The target is a peptidoglycan binding domain-containing protein from Alphaproteobacteria.

Target sequence: MQVNAGGNAIKILQRLMQNFGQNLTVDGALGPKTCKIAHELWAQAPDHTVDAYGIARRNYYYQLADRRATSRKYARRRDGGKGGWIRRAEEFISPRFQLTDMEHQQRTASWA

Starting nanobody, numbered sequentially along the chain: EVQLVESGGGLVQAGGSLRLSCVASGITLSDVPSAWYRQPPGNERDWVATISGDITYYADSVKGRFTVSRDNAKNTLYLQMNSLEPEDTATYYCWDLKFNIWGQGTLVTVSS

Co-folded model of the target and the binder:
């Protein structure tokens, strides 16, 4: 998979940290400050933090497909079901936070 | 259709209080992060508060004055704003991590 997941994955984490009020730069680098904040968030609410990050990664793939019509086939199958990008991202999300088939269909309804 | 709809904004004198509501439709709010942001006139959008599970986070400028909460039975996110100051004047937006979506905003004007 040729998504720059290393740098993008770190930026996804850093943006999520900002949503938890952490003051840091979204630079895609796994530096000491990012590591410290990650440790604190996981210690405070480990199950919620793991799920939140997994959801943020799934959202990234939907947003990429929003912007790149040729990538939509990786997020939505021809029958309208979840594509490989979404199924693999959701393997790291607790079942109760995975999208239902209806929610997935609604999320992708605007795609031609 | 998935939507977040904010309400409760208005004109209030300094020292007053308002309660904002963000009602979700087409999606069930959950323990994953939801947040309030605000955009002062002519300025960038600023983070205000986040709720994730039972844990709440606040910007320094609102700590002790604002309280974020969620009522799962009403599918609603709340922001209780007390001791309002003119600097709190902004359009307030709610955000949900599950779909990475924003509401349309509700205007709060605090007069001196």

All structures and binding outcomes here are computed predictions, and none has been tested by experiment.

## Mutant 1: S30L and L97F

Q: What happens with larger hydrophobic side chains in the binder's CDR1 and CDR3?

A: S30L with L97F ranks worse than the starting design, our first reference. Leucine 30 only grazes target F97, where serine rested, while the binder's new phenylalanine keeps the contacts of the leucine it replaces. The pair doesn't show which swap is responsible, and both are dropped.

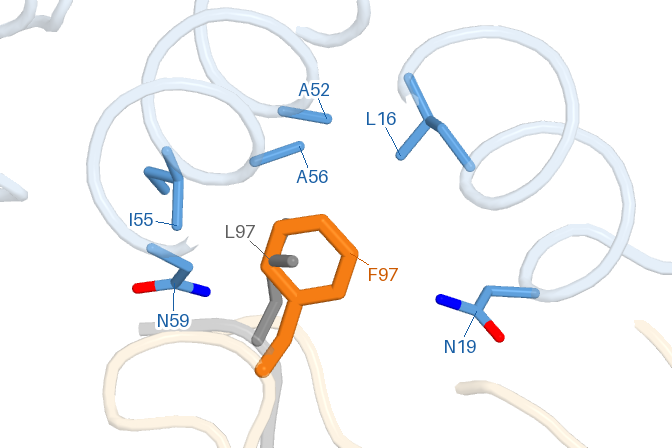
L97F near target L16, A52, I55 and A56, with the old side chain gray, the new one orange and target residues blue. Only one of the repeated predictions is pictured each time, with dashes for its possible hydrogen bonds; the discussion ignores those that don't recur across predictions.

## Mutant 2: F99R

Q: Can arginine replace an aromatic ring in CDR3?

A: F99R ranks about level with the reference and is not kept. Phenylalanine lies against target L99 and E103, whereas arginine only brushes them and Q106. The ring's contacts seem to matter little here.

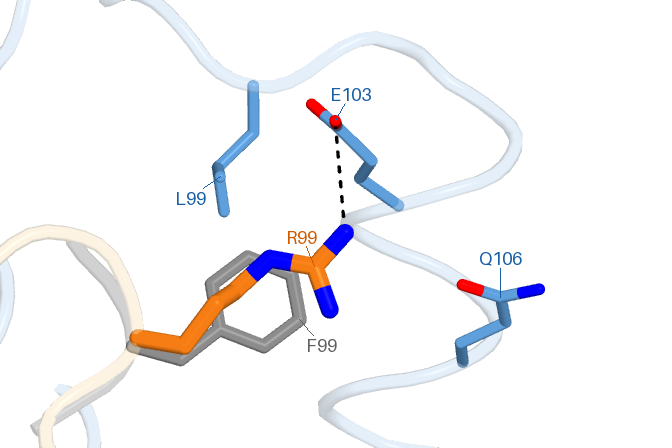
F99R beside target L99, E103 and Q106.

## Mutant 3: G53Y

Q: What if a CDR2 glycine becomes tyrosine?

A: G53Y is predicted to bind better and becomes the reference. Glycine hardly reaches target H48, but tyrosine rests against both H48 and F97, plausibly covering surface this design had left open. Binder T28 also gains a backbone hydrogen bond to target E103, and binder D31 meets target F97.

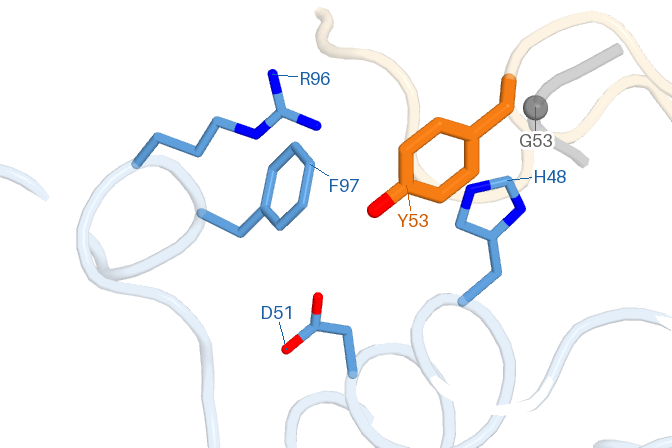
G53Y with target H48, R96 and F97.

## Mutant 4: K98E and N100R

Q: How does the design respond to rearranged charges in CDR3?

A: K98E with N100R comes out far behind in the prediction and is discarded. Binder K98 had a salt bridge to target E103, a backbone hydrogen bond to R58 and contact with L99, while binder N100 lay against target N59. The mutant cannot be placed reliably, so its contacts are unknown. Repulsion between the new glutamate and target E103 is plausible, but the arginine could also contribute.

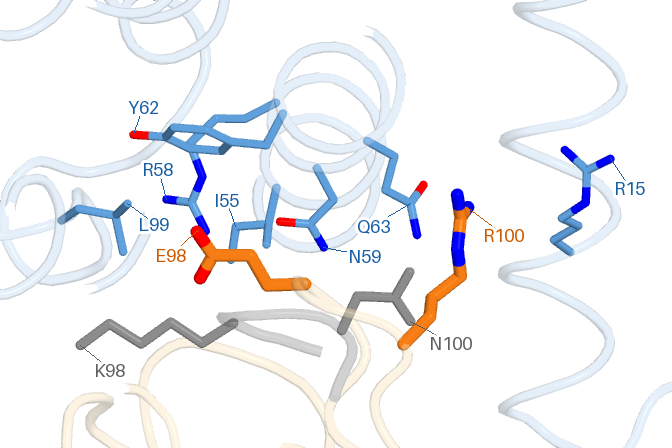
K98E and N100R laid onto the earlier design's pose, near target R58, N59, Q63 and L99.

## Mutant 5: V32M and N100D

Q: What comes of a longer side chain in CDR1 and an acid in CDR3?

A: V32M with N100D is predicted to bind more tightly, and both swaps join the reference. Methionine keeps valine's contacts with target I55 and F97 and extends to D51 and A52. Aspartate stays against target N59 and adds a hydrogen bond to Q63. The fuller packing, the new bond or both could explain the gain.

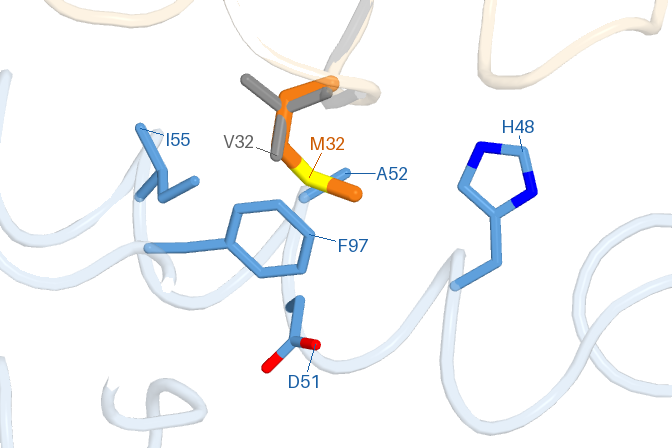
V32M among target D51, A52, I55 and F97.

## Mutant 6: S30V and W95Y

Q: What about valine in CDR1 and a smaller aromatic in CDR3?

A: S30V with W95Y ranks worse, so the reference stands. Valine touches target F97 as serine did, but tyrosine only skims target N19, which tryptophan covered. Binder L97 also loses target A56. The smaller ring is a reasonable suspect, though it is not tested alone.

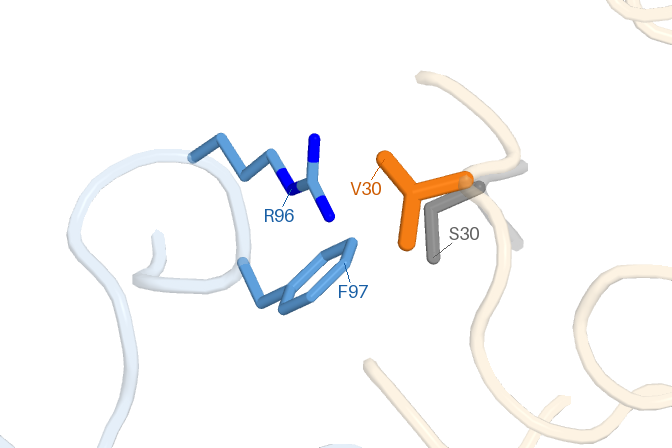
S30V next to target R96 and F97.

## Mutant 7: T50Y and I55T

Q: What if one CDR2 side chain grows while another shrinks?

A: T50Y with I55T is predicted to bind more weakly and is dropped. Tyrosine still meets target F20 but lacks threonine's hydrogen bond to the target N19 backbone, and binder W47 loses its bond to that backbone too. Binder position 55 gives up a faint contact with target Q44. The bulky ring may disturb the hydrogen bonding around N19.

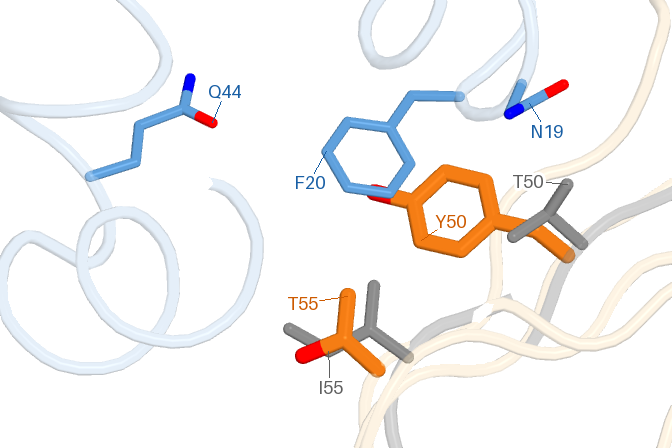
T50Y and I55T with target N19, F20 and Q44.

## Mutant 8: L97F

Q: What does phenylalanine at binder position 97 do on its own?

A: L97F ranks far worse, and leucine stays. Both side chains touch target L16, A52, I55 and A56, and the backbone hydrogen bond to N59 survives, so the local contacts don't explain the drop. Elsewhere, binder E1, T28 and W47 lose hydrogen bonds to the target, suggesting that fitting the ring shifts the nanobody.

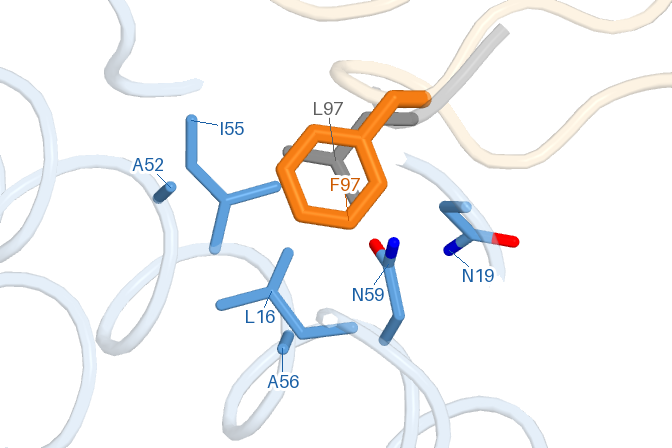
L97F among target L16, A52, I55, A56 and N59.

## Mutant 9: S52F and K98R

Q: How do a ring in CDR2 and a different positive residue in CDR3 fare?

A: S52F with K98R comes out ahead in the prediction and becomes the reference. Phenylalanine trades serine's hydrogen bond to target H48 for packing against H48 and A52, while keeping F20. Arginine preserves the salt bridge to target E103 and the backbone bond to R58, leans on target F97 in place of L99, and hydrogen bonds to the backbone of target Q98. Both swaps make new contacts, so neither gets sole credit.

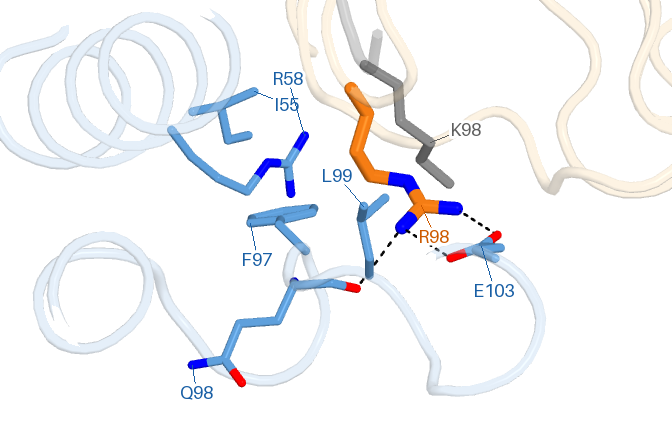
K98R with target R58, F97, Q98 and E103.

## Mutant 10: L97I

Q: Does it matter where the side chain branches at binder position 97?

A: L97I is predicted to bind worse and is set aside. Isoleucine retains target A52, I55 and the backbone bond to N59, but misses L16 and A56. Since the two residues are the same size, leucine's shape probably suits this hydrophobic patch between helices better.

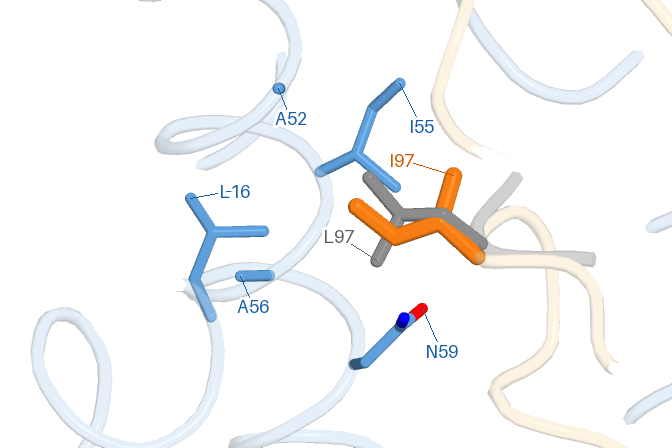
L97I near target L16, A52, I55 and A56.

## Mutant 11: D31M and M32K

Q: What if CDR1 loses an acid and gains a lysine?

A: D31M with M32K falls far behind the reference in the prediction, and neither is kept. Lysine holds on to target F97 but loses D51, A52 and I55, while methionine 31 scarcely reaches F97. A charge is probably costly in this largely nonpolar spot, even with target D51 nearby, though D31M may share the blame.

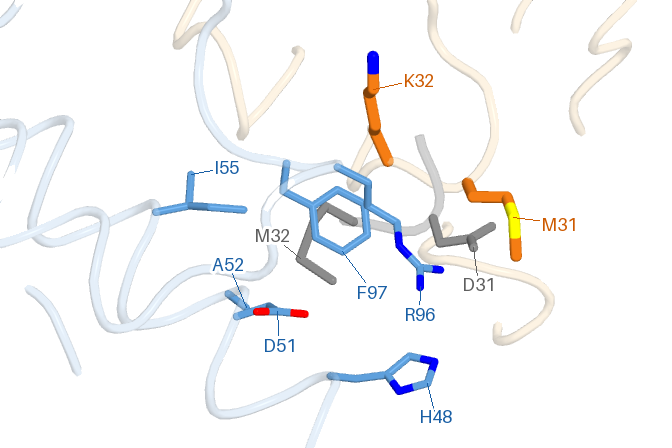
D31M and M32K near target D51, A52, I55 and F97.

## Mutant 12: Y53G

Q: What happens when binder position 53 returns to glycine?

A: Y53G leaves predicted binding about the same, and the reference keeps tyrosine. The swap removes contact with target H48 and a hydrogen bond to R96. Binder M32 now touches H48, as binder F52 already does, so these later additions may have made the tyrosine dispensable.

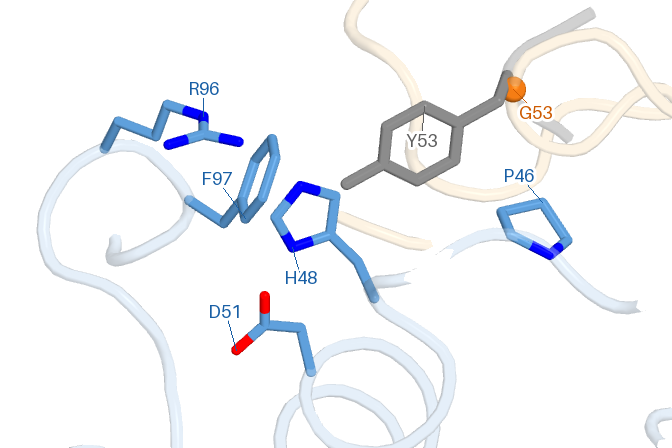
Y53G beside target H48, R96 and F97.

## Mutant 13: M32F and F52V

Q: Can the binder's phenylalanine move from position 52 to position 32?

A: M32F with F52V is predicted to bind far more weakly, leaving the reference in place. Phenylalanine 32 touches target I55 and F97 but misses D51 and A52. Valine 52 keeps target F20 and H48 but loses A52, as does binder P33. Together, the swaps appear to loosen the fit around that small alanine.

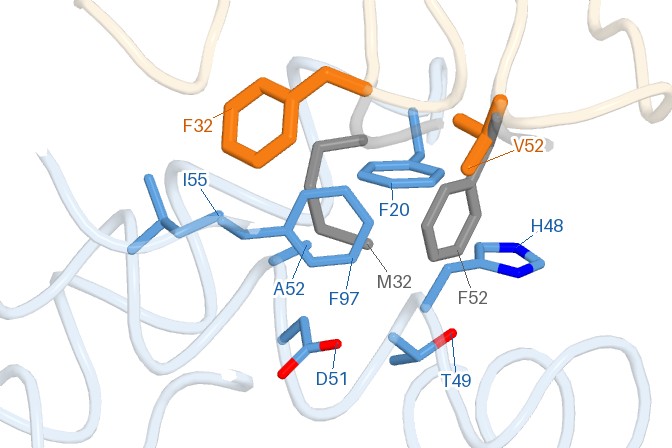
M32F and F52V with target F20, H48, A52, I55 and F97.

## Mutant 14: M32V and R98K

Q: What if binder positions 32 and 98 revert to their starting residues?

A: M32V with R98K ranks worse, so methionine and arginine remain. Valine falls short of target D51 and A52. Lysine keeps the salt bridge to target E103 and touches L99, but lacks arginine's links to R58, F97 and Q98. At least one of the longer side chains evidently helps.

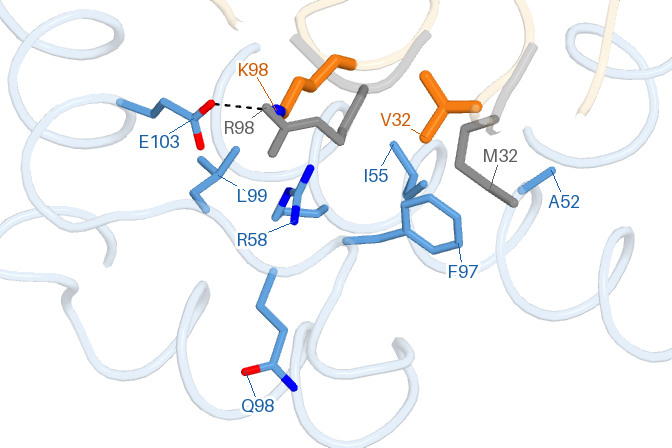
M32V and R98K near target A52, R58, F97, Q98 and E103.

## Mutant 15: M32Y

Q: How does tyrosine compare with methionine at binder position 32?

A: M32Y is predicted to bind far worse and is dropped. Tyrosine keeps target I55 and F97 and adds a hydrogen bond to the F97 backbone, but loses D51 and A52. Binder R98 also lets go of target R58 and F97. A rigid ring probably cannot follow the path of a flexible methionine.

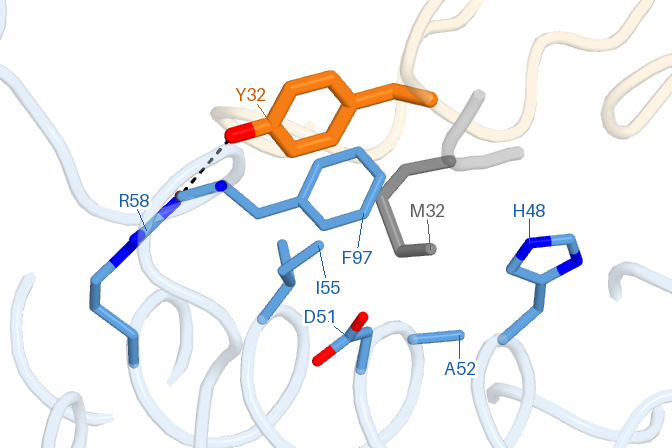
M32Y among target D51, A52, I55 and F97.

## Mutant 16: I27N

Q: What does a polar residue do at position 27 in CDR1?

A: I27N comes out roughly even in the prediction and is not carried forward. Asparagine hydrogen bonds to target E103, which isoleucine only brushed, but binder Y53 loses its bond to target R96. Such gains and losses may cancel out.

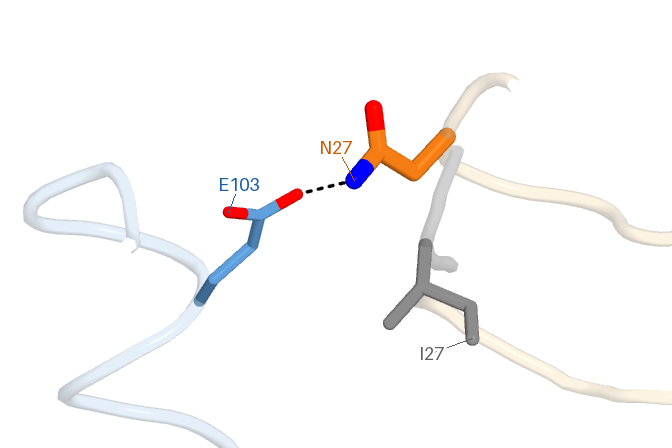
I27N beside target E103.

## Mutant 17: I27D and D100T

Q: What if CDR1 gains an acid and CDR3 gives one up?

A: I27D with D100T ranks worse, and the reference is unchanged. Aspartate 27 finds no lasting partner, perhaps because target E103 repels it. Threonine 100 stays against target N59 and hydrogen bonds to it, but the bond to Q63 is gone. Either swap could account for the decline.

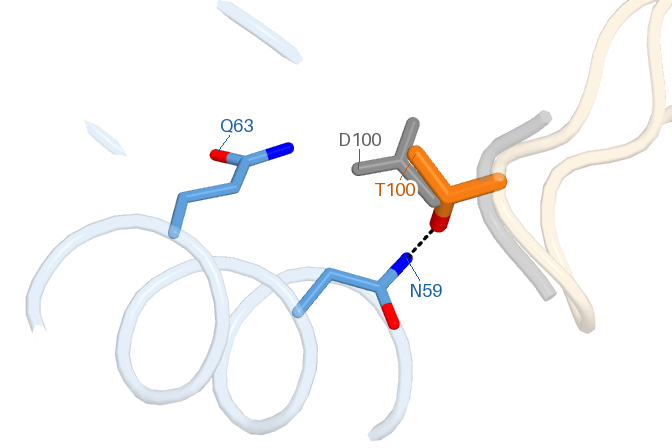
D100T with target N59 and Q63.

## What this target wants from a binder

The best design is mutant 9, which carries V32M, S52F, G53Y, K98R and N100D. It is predicted to bind far better than the start, with a confidently modelled interface.

Final sequence: EVQLVESGGGLVQAGGSLRLSCVASGITLSDMPSAWYRQPPGNERDWVATIFYDITYYADSVKGRFTVSRDNAKNTLYLQMNSLEPEDTATYYCWDLRFDIWGQGTLVTVSS

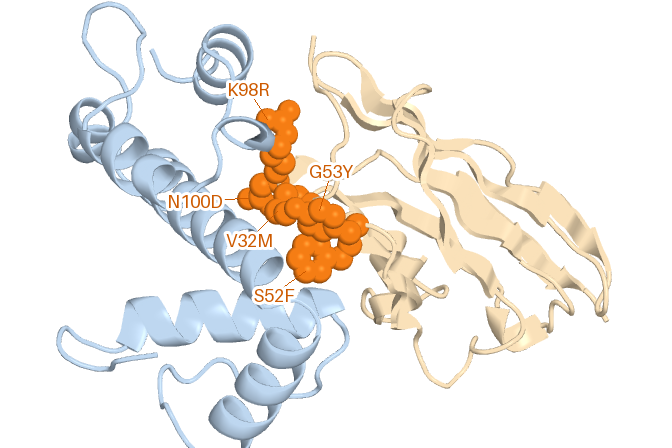
The final complex, with the target pale blue, the binder pale orange and side chains that differ from the start as orange spheres.

The predictions favor closely fitted hydrophobic side chains around target A52 and I55. On the binder, that means leucine at 97, flexible methionine at 32 and phenylalanine at 52, although position 52 changes only alongside other swaps.

Around this core, the favored design uses polar contacts. Binder Y37, W47 and T50 hydrogen bond to target N19, with binder W95 lying against it. Arginine at binder position 98 engages target E103 and Q98, and aspartate at 100 reaches target Q63, with support for both choices coming from paired swaps. Binder positions 27, 53 and 99 look more forgiving, with tyrosine 53 helpful early and dispensable later.

The clearest things to avoid in these predictions are phenylalanine or isoleucine at binder position 97 and tyrosine at 32. Paired swaps also argue against phenylalanine or lysine at 32, an acid at 98, and a bulkier residue at 50 or a smaller ring at 95.